The target is a protease inhibitor I9 family protein from Kytococcus sedentarius.

Target sequence: MQTYIVMLRAPESLSETGGRQSEEGRAAVRAQVEAKAAELEAQGIEVTRTYPALGGLAARLTPERADEISKDPDVLSVSEDQVVSIPEPPTSSPT

Starting antibody Fv, with heavy chain (HC) and light chain (LC) each numbered sequentially: VH: EVKLQESGAELVKPGASVKLSCKASGYTFTDYNMDWVKQRPGQGLEWIGNIRIRYGNINYNEKFKNKATLTVDTSSSTAYMQLSSLTSDDSAVYYCARGNSNLGSKGHGGIDFWGQGTSVTVSS VL: DIVMTQSQKFMSTSVGDRVSITCKASQNVKILFSWYQQKPGKSPKPLIYWGTFRHTGVPDRFTGSRSGTDFTLTISNVQSEDLADYFCEQVLRRPYTFGAGTKLELK

All structures and binding effects here are model predictions, and experiments might show something different.

## Mutant 1

The starting design served as the initial reference. LC Val91, in CDR-L3, had no steady contact with the target and was mutated to Ser. The mutant was predicted to bind better and became the reference.

Ser91 made no steady contact either, but HC Leu103 now packed against target Leu40 and Ile69, and the HC Gly104 backbone hydrogen-bonded to target Asp72. The smaller side chain may have let CDR-H3 settle against the target.

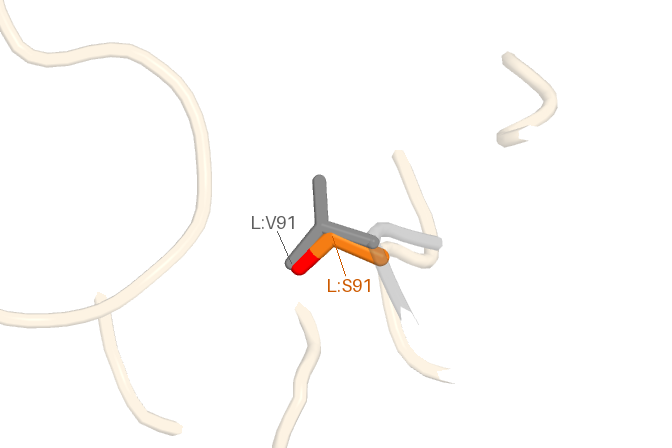
LC Val91 to Ser, with the old side chain gray and the new one orange; target residues, blue in the close-ups, are too distant to appear here. The close-ups each come from a single predicted structure, whose polar contacts are dashed; the text goes by what most predictions agree on, which may be fewer bonds.

## Mutant 2

HC Tyr55 to Lys (CDR-H2) was paired with LC Leu32 to Trp (CDR-L1). Tyr55 had packed against target Glu68 and hydrogen-bonded to its backbone and to Asp72, while Leu32 had rested on target Ala35 and Glu39. Predicted binding was far weaker.

No reliable pose emerged. Losing the tyrosine ring or crowding the target helix with tryptophan could each have been responsible.

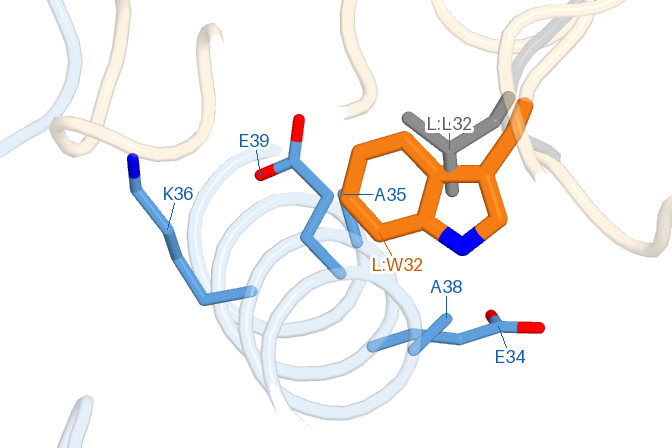
LC Leu32 to Trp, overlaid on the earlier pose, with target Glu34, Ala35, Lys36, Ala38 and Glu39.

## Mutant 3

The mutations were LC Ile31 to Pro (CDR-L1) and LC Phe53 to Ile (CDR-L2). Ile31 had covered target Ala31, Glu34 and Ala35, and Phe53 had covered Ala27, Ala28 and Ala31. Predicted affinity decreased sharply.

Pro31 kept Glu34 and Ala35, Ile53 kept only Ala28, and HC Tyr55 lost its hydrogen bond to the target Glu68 backbone. Alanines leave a helix face flat and nonpolar, and the smaller replacements probably covered too little of it.

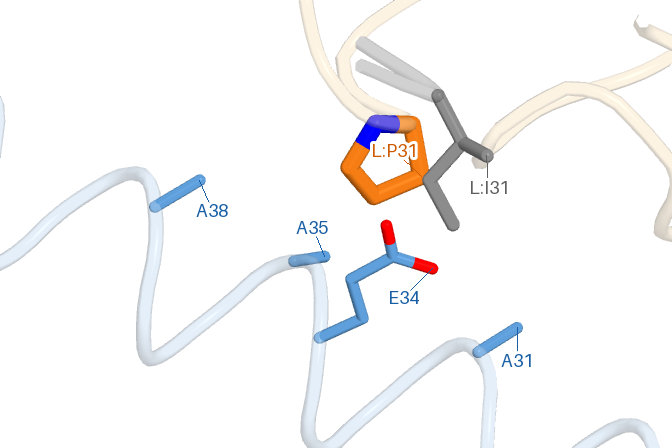
LC Ile31 to Pro, with target Ala31, Glu34, Ala35 and Ala38.

## Mutant 4

LC Tyr49, a framework residue that only grazed target Ser13, was changed to Asn. This mutant ranked far worse than the reference.

Asn49 had no steady target contact, the pose shifted, and HC Arg52 lost a salt bridge to target Asp72. So faint a contact with Ser13 hardly explains the loss; the ring may instead have supported the neighboring binding loops.

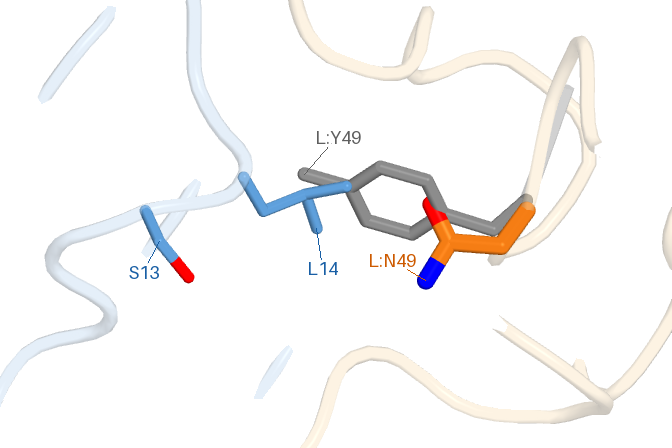
LC Tyr49 to Asn, with target Ser13 and Leu14.

## Mutant 5

In CDR-H3, HC Ser105 to His replaced a residue in light contact with target Lys36, Pro73 and Asp74. The mutant was predicted to bind much worse.

His105 brushed target Arg9, Glu12 and Pro73, and the backbone hydrogen bond from HC Gly104 to target Asp72 disappeared. The larger ring probably displaced this part of the loop.

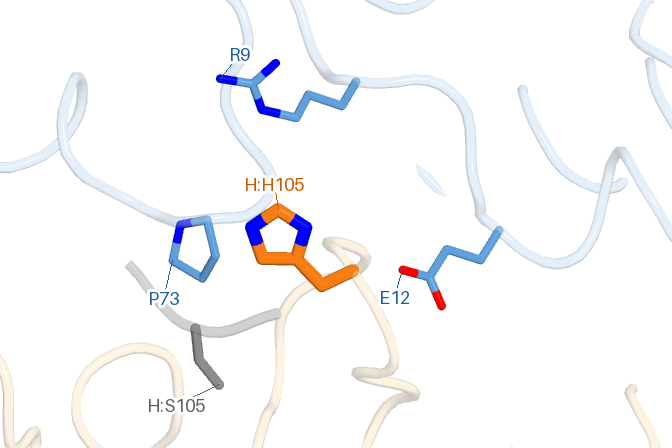
HC Ser105 to His, with the old binder overlaid on the new pose, beside target Arg9, Glu12 and Pro73.

## Mutant 6

LC Phe53 to Gln was combined with LC Leu92 to Tyr (CDR-L3). Phe53 had lain over target Ala27, Ala28 and Ala31, and Leu92 over Ala38 and Ala42, farther along the helix. A large decrease in predicted affinity followed.

The complex could not be modelled with confidence. Polar glutamine is a poor partner for alanine methyl groups, and tyrosine may have fitted less well than leucine, but their effects could not be separated.

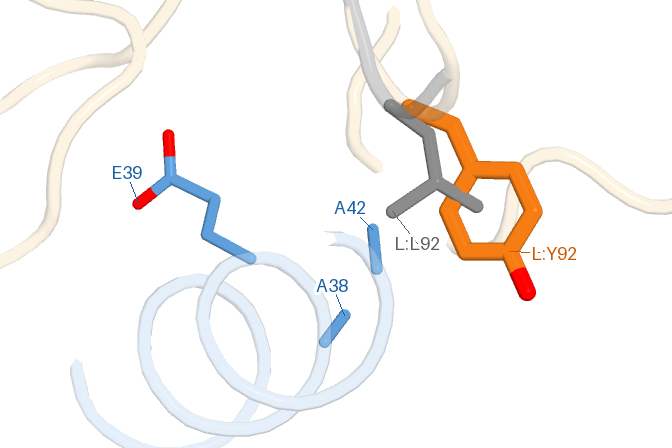
LC Leu92 to Tyr, overlaid on the earlier pose, with target Ala38, Glu39 and Ala42.

## Mutant 7

This mutant carried HC Arg54 to Thr (CDR-H2) and LC Leu92 to Val. Arg54 had lightly touched target Lys71 and Pro73, and Leu92 had packed against target Ala38 and Ala42. Predicted binding was much weaker.

Thr54 made no steady contact and Val92 only skimmed Ala42, although LC Leu32 gained packing on Ala38. Both replacements may have been too short to reach well.

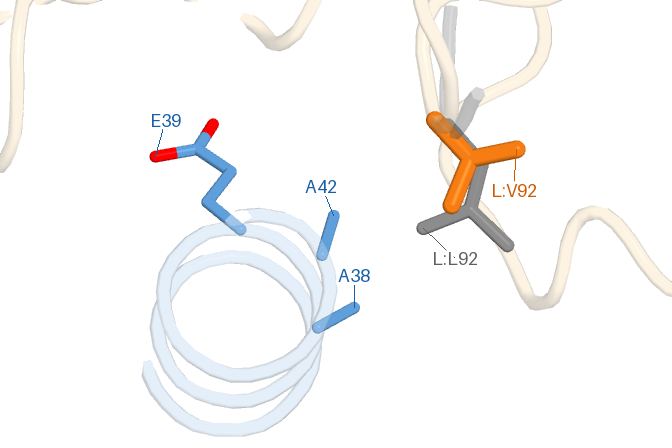
LC Leu92 to Val, with target Ala38, Glu39 and Ala42.

## Mutant 8

HC Ser105 to Gly removed the small side chain beside target Lys36, Pro73 and Asp74. Predicted affinity was essentially unchanged, and the reference was kept.

Gly105 still grazed Pro73 and Asp74. HC Asn102 gained packing on target Lys36 and Glu39, while HC Leu103 lost target Ile69. Together with the histidine mutant, this suggested that small size mattered more here than the serine hydroxyl.

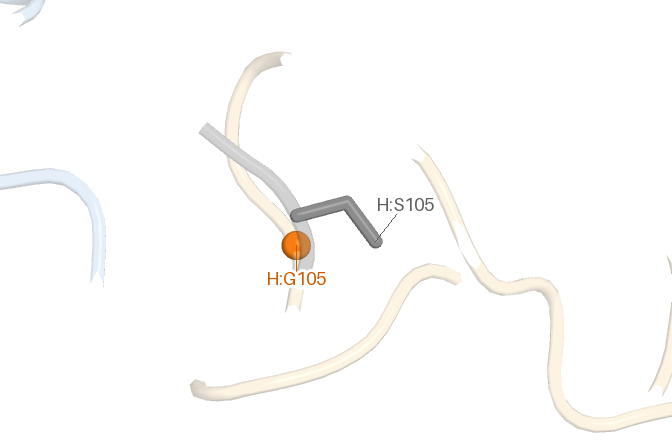
HC Ser105 to Gly, with no target residue near enough to be drawn.

## Mutant 9

HC Leu103 to Ser (CDR-H3) came with LC Tyr49 to Ala. Leu103 had packed against target Leu40 and Ile69, and Tyr49 had just reached target Ser13. The pair ranked far worse.

In a shifted pose, Ser103 packed on target Lys36 and hydrogen-bonded to Asp74 and, through its backbone, to Gln32. Other hydrogen bonds formed too, but those from HC Tyr55 to target Glu68 and HC Gly104 to target Asp72 were lost. The new polar contacts apparently did not make up for what was removed, though losing Tyr49 alone might have accounted for the result.

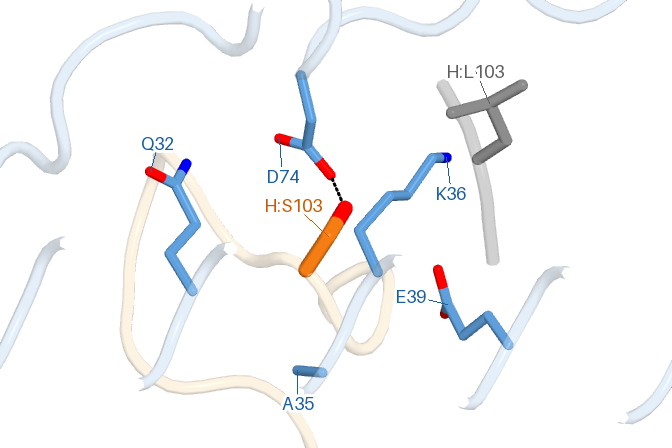
HC Leu103 to Ser, with the old binder overlaid on the new pose, beside target Gln32, Ala35, Lys36, Glu39 and Asp74.

## Mutant 10

The mutations were HC Gly107 to Leu and HC Gly109 to Glu, both in CDR-H3. Gly107 had no steady target contact, and Gly109 sat at the edge of target Glu39. Predicted affinity fell steeply.

The antibody adopted a different pose, with Leu107 brushing target Gln32 and Ala35 and Glu109 making no steady contact. The loop may have needed glycine's backbone freedom, and a new negative charge near Glu39 could also have been unfavorable.

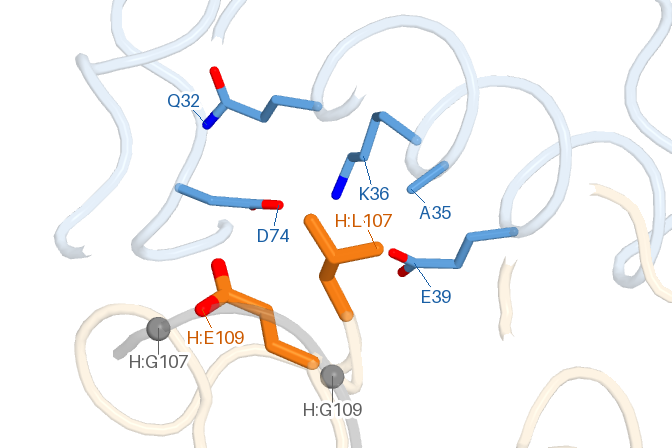
HC Gly107 to Leu and Gly109 to Glu, with the old binder overlaid on the new pose, beside target Gln32, Ala35, Lys36, Glu39 and Asp74.

## Mutant 11

HC Tyr55 to Phe was paired with HC Gly104 to Phe. Tyr55 had packed on target Glu68 and hydrogen-bonded to its backbone and to Asp72; Gly104 had bonded to Asp72 through its own backbone. Predicted binding was stronger, and this mutant became the reference, carrying LC Ser91 forward as well.

Phe104 kept the backbone bond and added packing on target Glu68 and Ile69, while Phe55 packed against target Lys71. LC Thr56 gained contact with target Glu16, and HC Arg52 lost its salt bridge to Asp72. Added nonpolar packing plausibly outweighed the lost polar contacts, but neither mutation was tested alone.

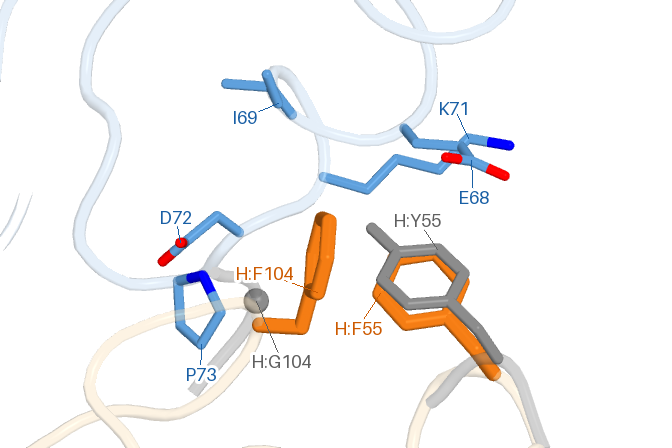
HC Gly104 to Phe and Tyr55 to Phe, with target Glu68, Ile69, Lys71, Asp72 and Pro73.

## Mutant 12

LC Ile31 to Tyr was combined with LC Trp50 to Ile (CDR-L2). Both old residues had packed on target Ala31 and Ala35, with Ile31 also meeting Glu34 and Trp50 meeting Gln32. The mutant was predicted to bind far worse.

In a different pose, Tyr31 only grazed target Arg30 and Glu34, and Ile50 lay on Ala27 and Ala28. Both had left Ala31 and Ala35, suggesting that this surface required a particular shape as well as hydrophobicity.

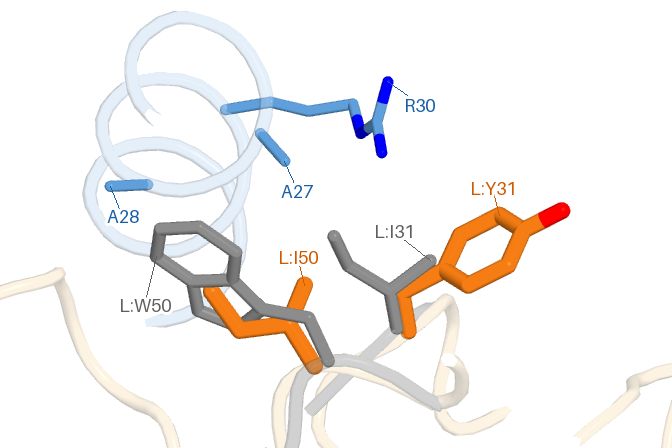
LC Trp50 to Ile and Ile31 to Tyr, with the old binder overlaid on the new pose, beside target Ala27, Ala28 and Arg30.

## Mutant 13

LC Tyr49 to Asn was made again, now in the updated reference, where the tyrosine still barely met target Ser13. Predicted affinity decreased greatly.

Asn49 made no steady contact, the pose shifted, and LC Thr56 lost a hydrogen bond to target Glu16. The same result in both backgrounds was consistent with a structural role for the ring.

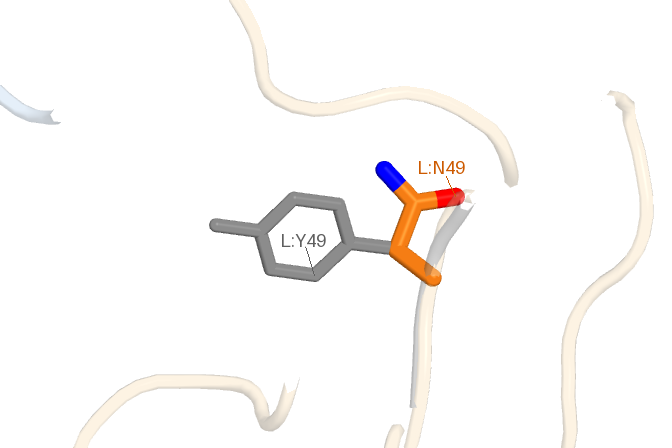
LC Tyr49 to Asn, with the old binder overlaid on the new pose and no target residue near enough to be drawn.

## Mutant 14

HC Ser101 to Lys (CDR-H3) accompanied LC Leu92 to Trp. Ser101 had hydrogen-bonded to target Glu39, and Leu92 had covered target Ala38 and Ala42. The mutant ranked much worse.

Despite its positive charge, Lys101 only brushed target Lys36 and Glu39. Trp92 kept both alanines and added target Glu41, and LC Leu32 gained Ala38, but HC Leu103 lost target Gln43 and LC Arg93 lost Ala42. The lost hydrogen bond or the extra bulk may have outweighed the added packing.

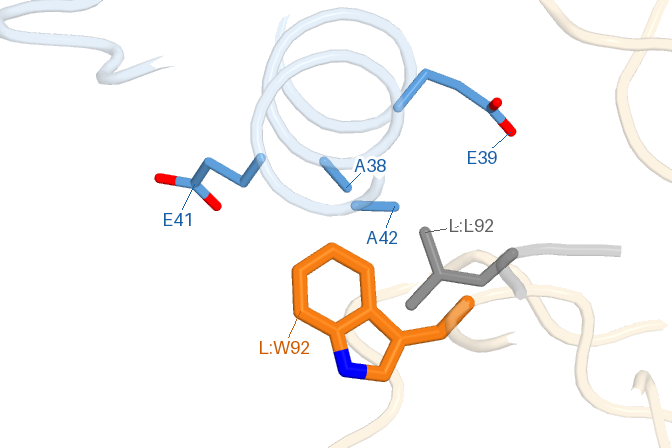
LC Leu92 to Trp, with target Ala38, Glu39, Glu41 and Ala42.

## Mutant 15

HC Arg54, which packed against target Lys71 in this reference, was mutated to Gly. Predicted binding was weaker.

Gly54 had no steady target contact, like Thr54 earlier. Although arginine and lysine are both positive, their long carbon chains can pack together, and that reach was probably useful.

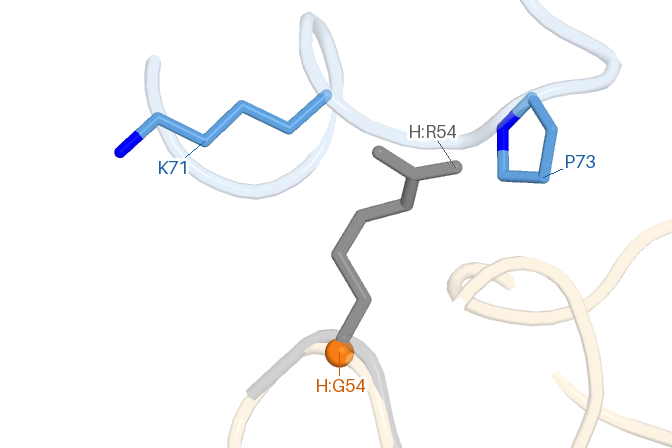
HC Arg54 to Gly, with target Lys71 and Pro73.

## Mutant 16

HC Lys106, in CDR-H3, formed a salt bridge with target Glu12 and packed on Pro73; it was changed to Arg. The mutant ranked about the same, so the reference stayed.

Arg106 kept the Pro73 packing without the salt bridge. That charge pair may have contributed little, as is common when one is exposed to water.

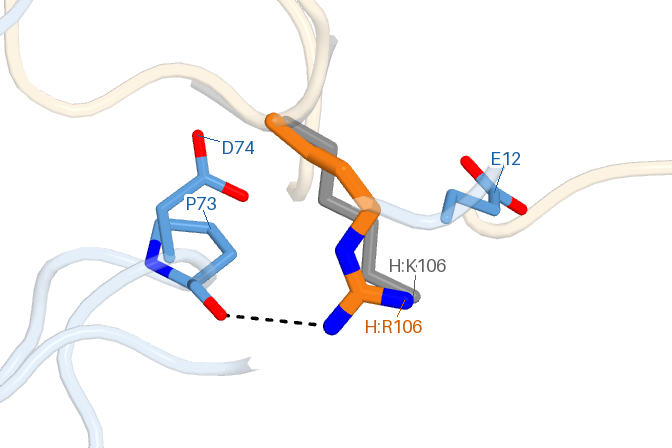
HC Lys106 to Arg, with target Glu12, Pro73 and Asp74.

## Mutant 17

HC Phe104 to Arg was paired with LC Arg93 to Lys (CDR-L3). Phe104 had packed on target Glu68 and Ile69, with its backbone bonded to Asp72, and Arg93 had rested on target Ala42. Predicted affinity decreased.

The pose shifted, with Arg104 forming a salt bridge to target Glu12 and packing on Asp74, and Lys93 making no steady contact. HC Lys106 lost its own bridge to Glu12, and HC Leu103 left target Leu40 and Gln43. Exchanging one salt bridge for another probably did not repay the lost packing.

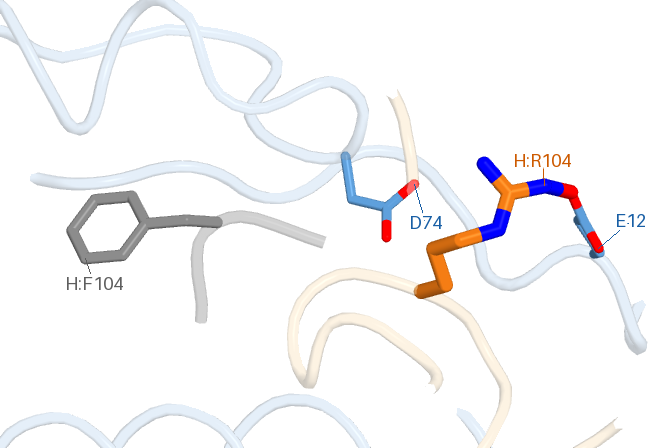
HC Phe104 to Arg, with the old binder overlaid on the new pose, beside target Glu12 and Asp74.

## What the predictions favor

The best design overall was mutant 11, carrying LC Val91 to Ser, HC Tyr55 to Phe and HC Gly104 to Phe. It was predicted to bind far better than the start, with a confidently modelled interface.

Final sequence: VH: EVKLQESGAELVKPGASVKLSCKASGYTFTDYNMDWVKQRPGQGLEWIGNIRIRFGNINYNEKFKNKATLTVDTSSSTAYMQLSSLTSDDSAVYYCARGNSNLFSKGHGGIDFWGQGTSVTVSS VL: DIVMTQSQKFMSTSVGDRVSITCKASQNVKILFSWYQQKPGKSPKPLIYWGTFRHTGVPDRFTGSRSGTDFTLTISNVQSEDLADYFCEQSLRRPYTFGAGTKLELK

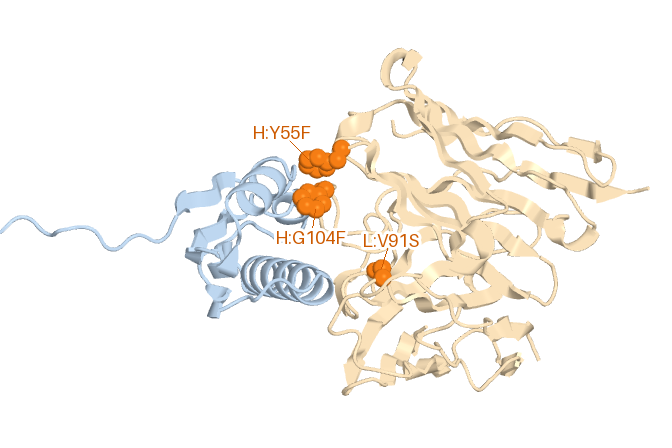
The final complex, with the target pale blue, the binder pale orange and the side chains that differ from the start as orange spheres.

Along the target helix face from Ala27 to Ala42, the predictions favored well-fitted nonpolar side chains: aromatic LC Trp50 and Phe53, and aliphatic LC Ile31, Leu32 and Leu92. LC Arg66 added a salt bridge to target Glu34. Every replacement tried among those nonpolar residues ranked far worse, though always alongside another mutation.

On the HC side, the predictions favored hydrophobic Leu103 against target Leu40 and Gln43, aromatic Phe104 against target Glu68 and Ile69, and Phe55 and the long Arg54 against target Lys71. Hydrogen bonds tied HC Ser101 and the CDR-H3 backbone to target Glu39, and the Phe104 backbone to target Asp72. At HC 106, either Lys or Arg could cover target Pro73.

Positions with little direct contact also mattered, with the predictions favoring Ser at LC 91, Tyr at LC 49, a small residue at HC 105, and the glycine pair at HC 107 and 109. They argued against crowding those small CDR-H3 positions, uncovering the target's alanines, or giving up fitted nonpolar packing for new hydrogen bonds and salt bridges.